Charged and greasy side chains lie side by side at this site on the acyl-CoA thioester hydrolase YbgC from Gammaproteobacteria. A binder, here a nanobody, must cover the nonpolar patches while finding partners for the polar groups it takes out of water. All structures and binding outcomes below are computer predictions, not measurements.

Target sequence: MPESLAEFRLPIRVYVEDTDAGGIVFYANYLKYMERARTELMRSLGFDKPALFDDMQFVVSQVSLKYHSPAILDDQISVTAVLSKASRVTFEMTQHVFRGDELLVEGWVKVACINSTSKRPQGMPKPMFNALTENFNQQA

Starting nanobody: QVQLVESGGGLVQAEGSLRLSCLVSGDYFDGNPMGWYRQAPGKQREFVARISSFGFPLYADSVRGRFTISKDNSKKTLYLQMGSLQPEDTAVYYCRLYSYSGYWGQGTQVTVSS

Computed backbone of the complex, before any changes:
């Protein structure tokens, strides 16, 4: 069974621009897919990009990827985003790339919330933090 | 070759608890996610829980707050601690290792009586 009921998923078609000469996705492009999934998760919670950038900025501070199998040209993949840990000023997500039920890539990302001008840590607005952590809190 | 062997199932009263174990043997790489699925008679196999290779769990809505997934890499064993069991939790429970197309155990029966 798909895990879609437990986690946010973004469908992506692999186009030729994403692949190398051998027809597989260039390894760094998974970071772009994962960023899109995080962006669309926040949109689904009611927070589009203009609202995010008025005085706060999300910055990736760490990322780790494990590559199990490649996505190839014309694949339909699902890119997930699941909150793993959160505070008002940072959050960590686990992200997976699936082709059907097959796991292709596993990722972990740590994101810091900073003031756009000072570049110092800044807490998420409370409505944003609450929306982001609503499903996560059920695991506690 | 990788083999997954579940154990710990059985008959339990409603509101009871069980702990399932899944022993992994063979050419095992502990850098993979692992999970639990279940299948009730006449129904499709459904997701229960997954633990990432980074140690972070994900639960189906129906079990969140009642079940806890964990992994002991030194014993090559995945666990599912099941609490507050209800009759609708009755199913065969399968362990999964997320490597390539995936590996599955043979399953262990859990029966919850009212």
């Amino acid at each position: 069974m798909p895990e879609s009921l437990a986690e946010f998923r973004l469908p992506i078609r692999v186009y030729v621009e994403d692949t190398d000469a051998g027809g597989i996705v260039f390894y760094a492009n998974y970071l772009k897919y994962m960023e899109r999934a995080r962006t669309e998760l926040m949109r689904s919670l009611g927070f589009d990009k203009p609202a995010l950038f008025d005085d706060m900025q999300f910055v990736v501070s760490q990322v780790s990827l494990k590559y199990h199998s490649p996505a190839i040209l014309d694949d339909q993949i699902s890119v997930t985003a699941v909150l793993s840990k959160a505070s008002r000023v940072t959050f960590e997500m686990t992200q997976h790339v699936f082709r059907g039920d097959e796991l292709l890539v596993e990722g972990w990302v740590k994101v810091a919330c900073i003031n756009s001008t000072s570049k110092r840590p800044q807490g998420m607005p409370k409505p944003m933090f609450n929306a982001l952590t609503e499903n996560f809190n059920q695991q506690a | 070759q990788v083999q997954l062997v579940e154990s710990g199932g059985g008959l339990v009263q409603a509101e009871g608890s069980l702990r399932l174990s899944c022993l992994v043997s063979g050419d095992y790489f502990d850098g993979n996610p692992m999970g639990w699925y279940r299948q009730a008679p006449g129904k499709q196999r459904e997701f229960v829980a997954r633990i990432s290779s980074f140690g972070f769990p994900l639960y189906a809505d129906s079990v969140r707050g009642r079940f806890t997934i964990s992994k002991d890499n030194s014993k090559k064993t995945l666990y599912l601690q099941m609490g507050s069991l209800q009759p609708e939790d009755t199913a065969v429970y399968y362990c999964r290792l997320y490597s390539y197309s995936g590996y599955w155990g043979q399953g262990t029966q859990v029966t919850v009586s009212s």

Numbering runs sequentially along each chain, without an antibody scheme. Each variant is made from the best design so far and compared with it.

Problem: In CDR1, N32 hydrogen-bonds to target H68, while D30 has no steady contact. What do D30->S and N32->Y do together?

Solution: The pair is predicted to weaken binding greatly, leaving no reliable pose. A charge is removed and a small amide becomes a bulky ring, but this variant cannot separate the effects.

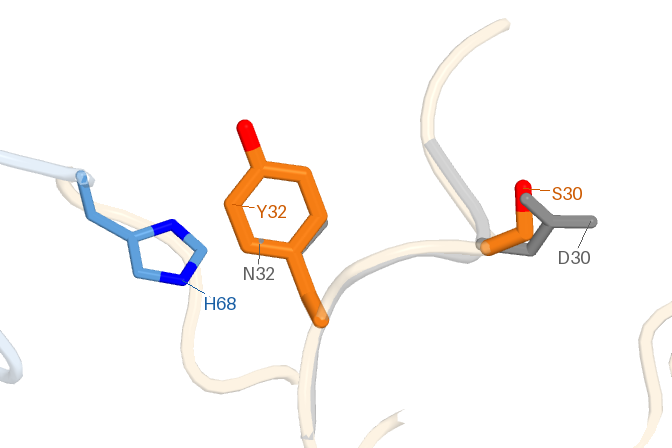
D30->S and N32->Y near target H68, overlaid on the earlier pose, with old side chains gray, new ones orange and target residues blue. The close-ups each come from a single predicted structure, whose polar contacts are dashed; the description keeps to bonds found in a majority of the models.

Problem: R50 in CDR2 forms salt bridges with target E3 and E7, close to the like charge of target R9. Y100 in CDR3 only grazes the target. How do R50->S and Y100->G fare?

Solution: This variant is predicted to weaken binding severely, and its placement is uncertain. Losing the salt bridges is the likelier cause, though glycine may also loosen CDR3.

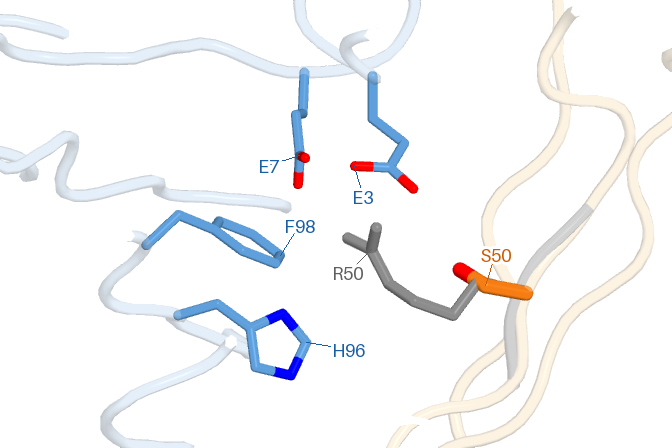
R50->S overlaid on the earlier pose, with target E3, E7, H96 and F98.

Problem: L58 in CDR2 rests against target E7 and V82. What follows from L58->A?

Solution: Predicted binding weakens sharply, with no dependable pose. A methyl group probably cannot fill the space leucine occupies between the valine and the glutamate's carbon chain.

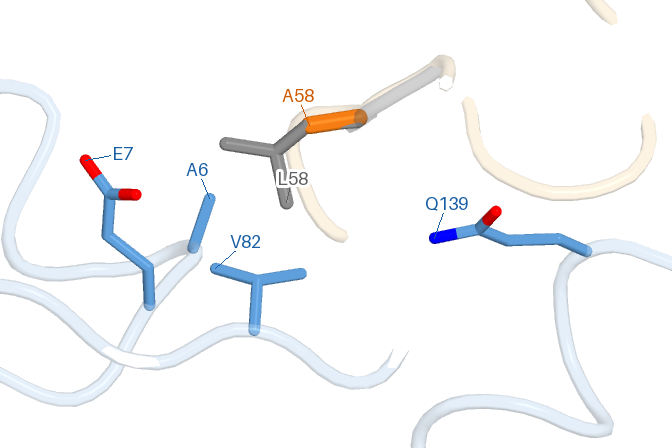
L58->A overlaid on the earlier pose, with target A6, E7, V82 and Q139.

Problem: Neighboring P57 just brushes target Q139. What happens when P57->A accompanies L58->A?

Solution: Again the variant is predicted to weaken binding greatly and finds no convincing pose. L58->A is damaging enough alone, so we learn only that replacing the proline does not rescue it.

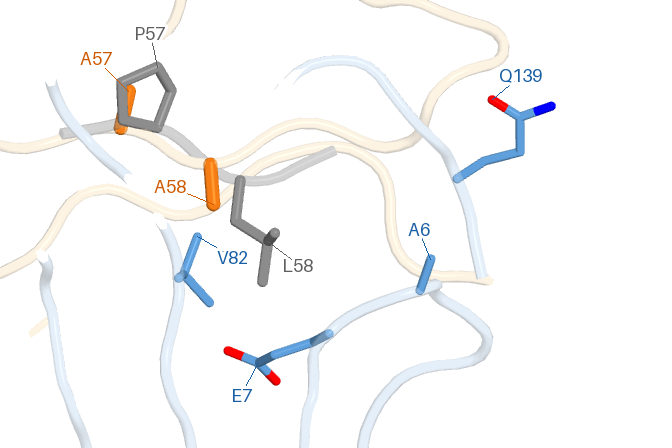
P57->A and L58->A, with target A6, E7, V82 and Q139.

Problem: Y59 in CDR2 lies against target Q139. What does Y59->R do?

Solution: Predicted binding is about the same, and Y59 stays. The arginine hydrogen-bonds to the backbone of Q139, apparently an even trade for the ring's packing.

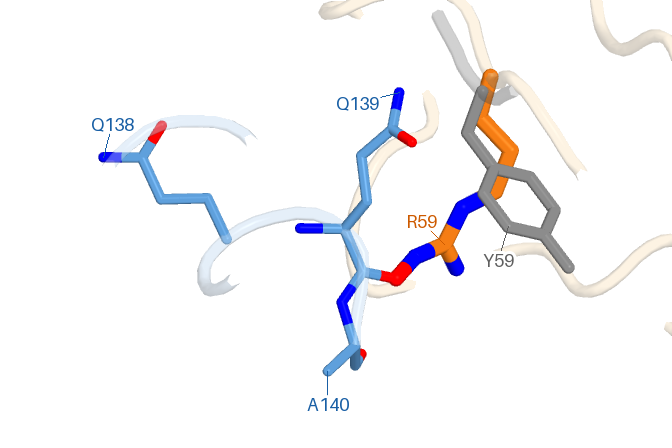
Y59->R, with target Q138, Q139 and A140.

Problem: With R50 paired to target E3 and E7, and Y59 on target Q139, what comes of R50->G plus Y59->F?

Solution: Together they are predicted to weaken binding heavily, and no trustworthy pose emerges. Position 59 tolerates a more drastic change, so suspicion falls on removing the positive partner of the glutamates.

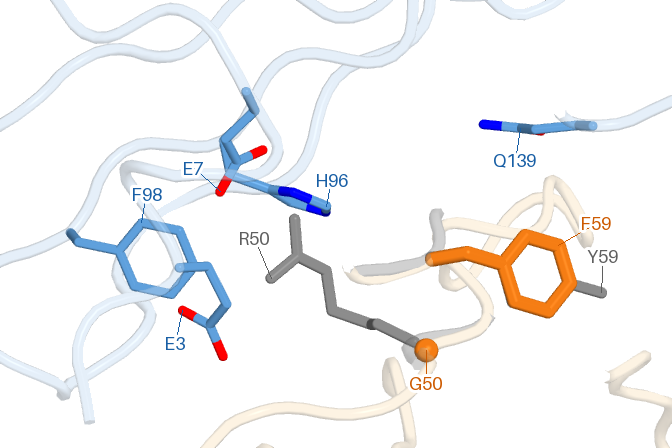
R50->G and Y59->F overlaid on the earlier pose, with target E3, E7 and Q139.

Problem: L58->S puts a hydroxyl where leucine meets target E7 and V82. What is the effect?

Solution: The substitution is predicted to weaken binding greatly, with the pose unresolved. Serine, like alanine, is short, which suggests that this spot needs nonpolar bulk.

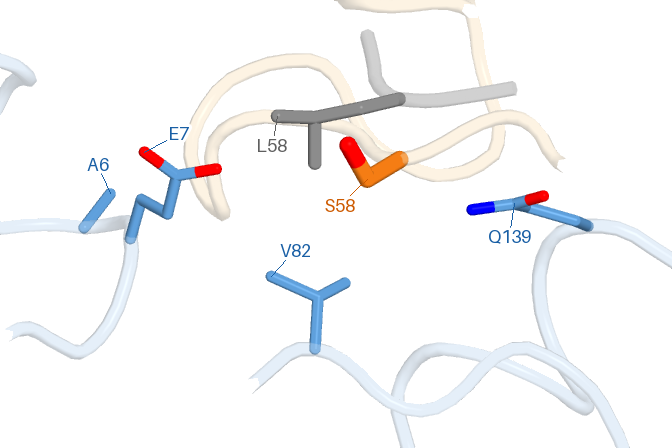
L58->S, with target A6, E7, V82 and Q139.

Problem: Binder Y98 in CDR3 packs against target F98 and L103. How does Y98->E fare?

Solution: A large loss of binding is predicted, and the nanobody has no settled placement. A carboxylate is probably a poor cover for these greasy residues, and target E3 nearby may repel it.

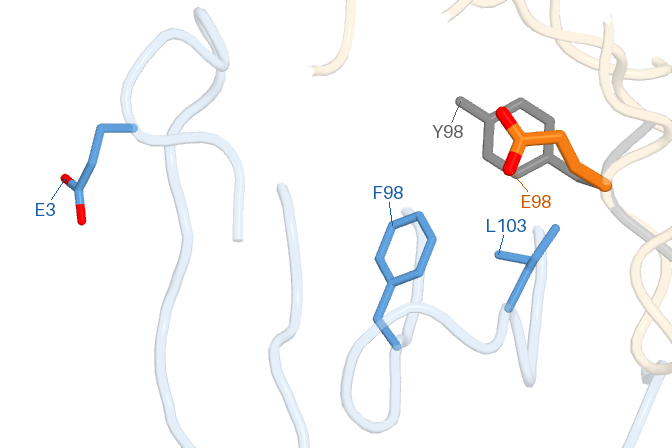
Y98->E, with target E3, F98 and L103.

Problem: F56 in CDR2 sits on target S84. What does F56->R bring?

Solution: It is predicted to weaken binding markedly, leaving no reliable pose. A flat ring may cover this strand surface better than a flexible, charged chain, though the modest contact hardly explains so large an effect.

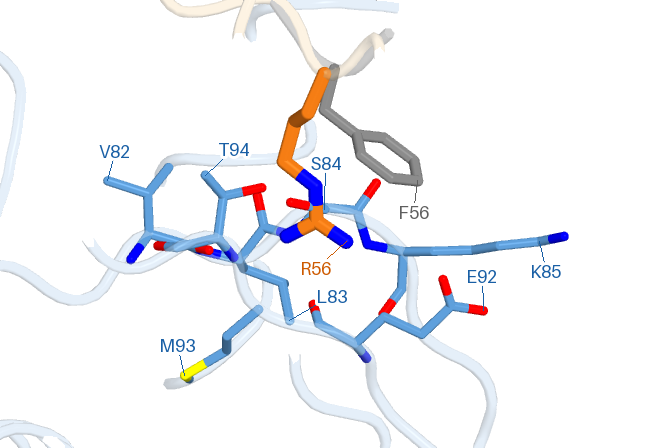
F56->R overlaid on the earlier pose, with target V82, S84, E92 and T94.

Problem: What does N32->Y do by itself, where the asparagine hydrogen-bonds to target H68?

Solution: It is predicted to strengthen binding and is carried forward. Y32 packs against H68, while binder Y98 loses touch with target L103. Ring-to-ring contact plausibly outweighs the lost hydrogen bond. The earlier paired result now points to D30->S, alone or in combination, although D30 shows no steady contact to explain it.

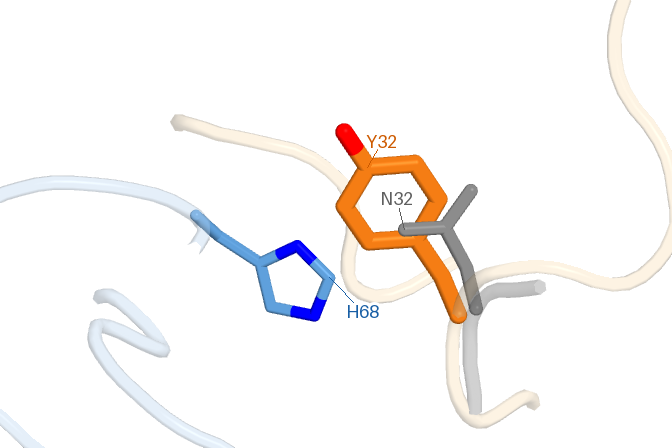
N32->Y, with target H68.

Problem: S53 in CDR2 hydrogen-bonds to target K66 and E106, and also makes a backbone hydrogen bond with E106. What follows from S53->G?

Solution: Glycine is predicted to weaken binding considerably. Backbone hydrogen bonds now link it to both residues, but the hydroxyl is gone. That group probably helps satisfy the charged pair, and glycine may also make the loop floppier.

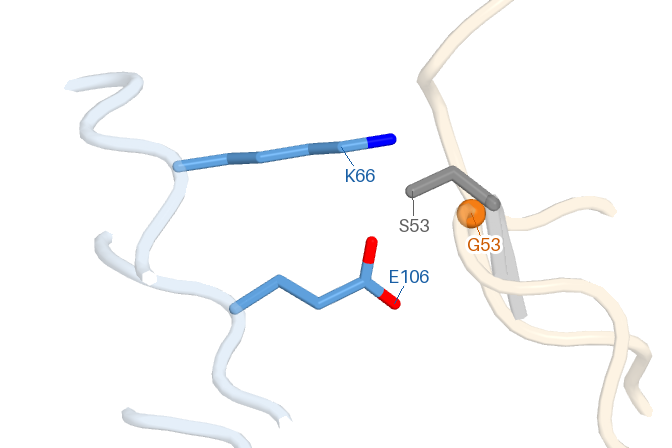
S53->G, with target K66 and E106.

Problem: Y100 makes glancing contact with target S69, E102 and L103. What does Y100->R do?

Solution: Predicted binding hardly moves, so the substitution is not kept. R100 merely skims S69 and E102, and binder Y98 regains target L103. No salt bridge forms, which may be why the charge adds nothing.

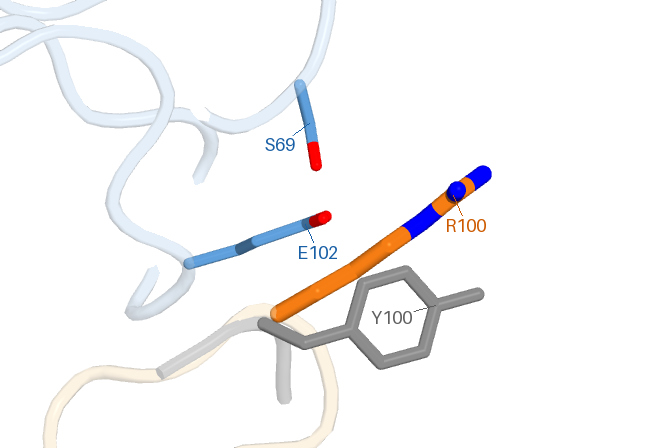
Y100->R, with target S69 and E102.

Problem: F54 in CDR2 spans target S64, K66, E106, G107 and W108, while F56 touches target S84 and W108. How do F54->L and F56->P fare?

Solution: The combination is predicted to weaken binding drastically, with no credible pose. Both rings disappear and proline may distort the loop, so neither substitution can be singled out.

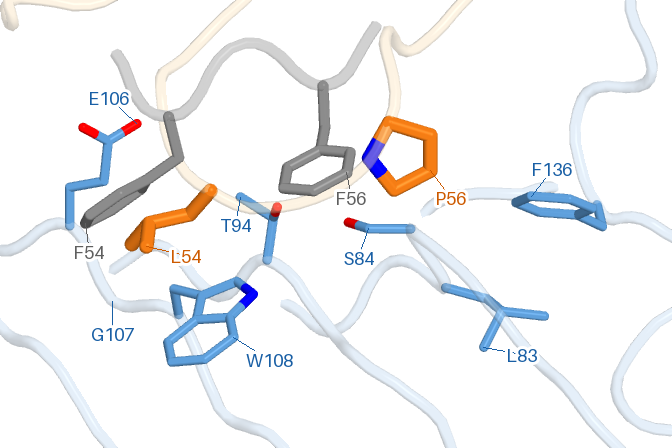
F54->L and F56->P overlaid on the earlier pose, with target S84, E106, G107 and W108.

Problem: R50 pairs with target E3 and E7, and binder Y98 leans on target F98. What results from R50->N with Y98->W?

Solution: Binding is predicted to weaken greatly, and the placement is again uncertain. Neutral asparagine cannot form salt bridges, and tryptophan may crowd its neighbors. Arginine looks important here, though each replacement comes with another substitution.

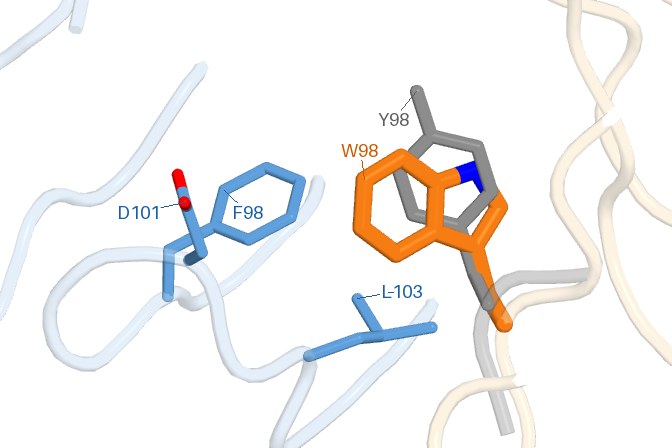
Y98->W overlaid on the earlier pose, with target F98, D101 and L103.

Problem: G31 in CDR1 lightly touches target K66, H68 and E106, and Y100 grazes target S69, E102 and L103. What do G31->D and Y100->K do?

Solution: This pair is predicted to strengthen binding, and both are carried forward. D31 makes a backbone hydrogen bond with H68, while K100 has no steady contact. Aspartate may steady the loop or favor the nearby positive K66, but its contribution is not isolated.

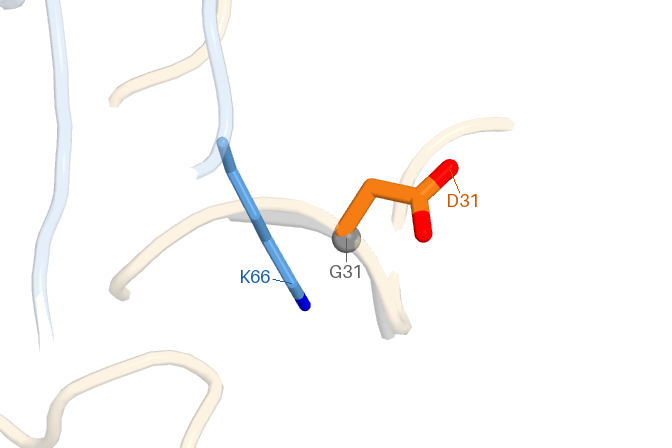
G31->D, with target K66.

Problem: L58 now packs against target S4, A6, E7 and V82. What does L58->A do in this setting?

Solution: Once more it is predicted to weaken binding greatly. A58 reaches only V82. Binder Y59 trades a backbone hydrogen bond with target S4 for packing on Q139, and binder D61 leaves target L5. Leucine seems to hold the target's N-terminal helix against the nanobody.

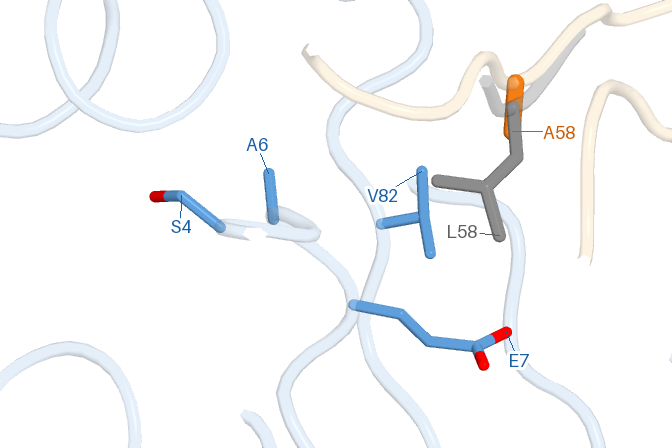
L58->A, with target S4, A6, E7 and V82.

Problem: Neither Y28 in CDR1 nor S101 in CDR3 touches the target steadily. What comes of Y28->V and S101->R?

Solution: The prediction is essentially unchanged, and neither is kept. The new side chains also make no lasting contact, as fits positions outside the interface.

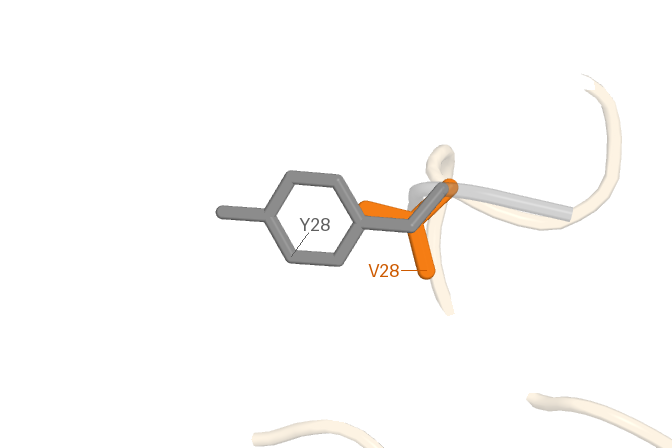
Y28->V, with no target residue close enough to draw.

Problem: Y28 is out of steady contact, whereas F54 covers target S64, K66, E106, G107 and W108. What happens with Y28->V and F54->R?

Solution: The variant is predicted to strengthen binding, and both substitutions stay. V28 remains out of contact, and R54 packs only on W108. In the framework, E46 and F47 gain hydrogen bonds to the backbone of target M1, and E46 also packs against it. Binder Y59 and D61 release target S4 and L5.

Arginine against tryptophan could give a cation–π interaction, but the rearranged target N-terminus may matter too. F54->R is the likelier contributor, since the other variant with Y28->V is neutral, but it is never tested alone.

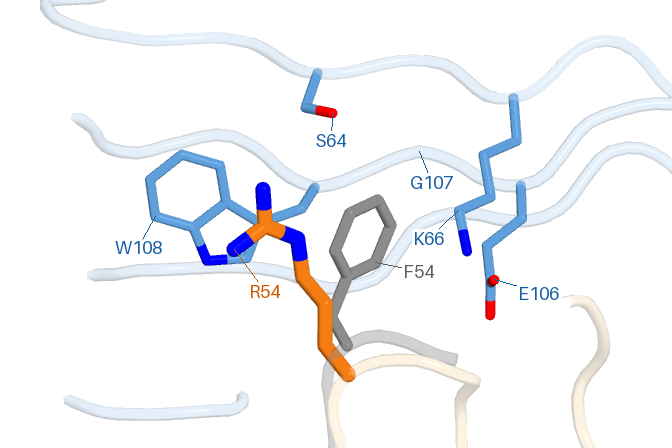
F54->R, with target S64, K66, E106, G107 and W108.

This is the best design overall, carrying Y28->V, G31->D, N32->Y, F54->R and Y100->K. It is predicted to bind far more strongly than the starting nanobody, and its interface is modelled with confidence.

Final sequence: QVQLVESGGGLVQAEGSLRLSCLVSGDVFDDYPMGWYRQAPGKQREFVARISSRGFPLYADSVRGRFTISKDNSKKTLYLQMGSLQPEDTAVYYCRLYSKSGYWGQGTQVTVSS

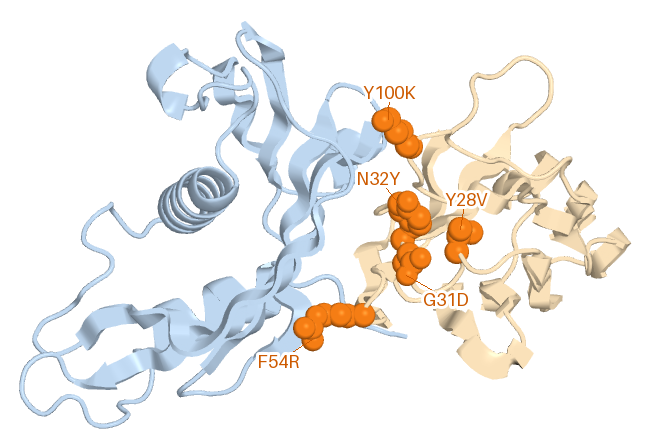
The final complex, with the target pale blue, the binder pale orange and side chains that differ from the start as orange spheres.

The predictions favor a binder that answers the target's acidic helix with positive charge. In the final model, binder R50 pairs with target E3 and E7, and binder R96, Y37 and Y98 also engage E3. Beside this polar cluster they favor nonpolar bulk: leucine at binder 58 against target A6, E7 and V82, phenylalanine at 56 over target S84, and tyrosine at 98 against target F98 and L103.

Along the target's strands and adjoining loop, the predictions favor a serine hydroxyl at binder 53 for target K66 and E106, and a tyrosine ring at 32 for target H68. Arginine at 54 against target W108, and aspartate at 31, belong to improved designs but share the credit with other substitutions. Binder positions 28, 59, 100 and 101 appear more permissive.

The predictions argue against shrinking L58, stripping the hydroxyl from S53, or replacing the rings at 56 and 98 with charged side chains. Less directly, they warn against removing the charges of R50 and D30.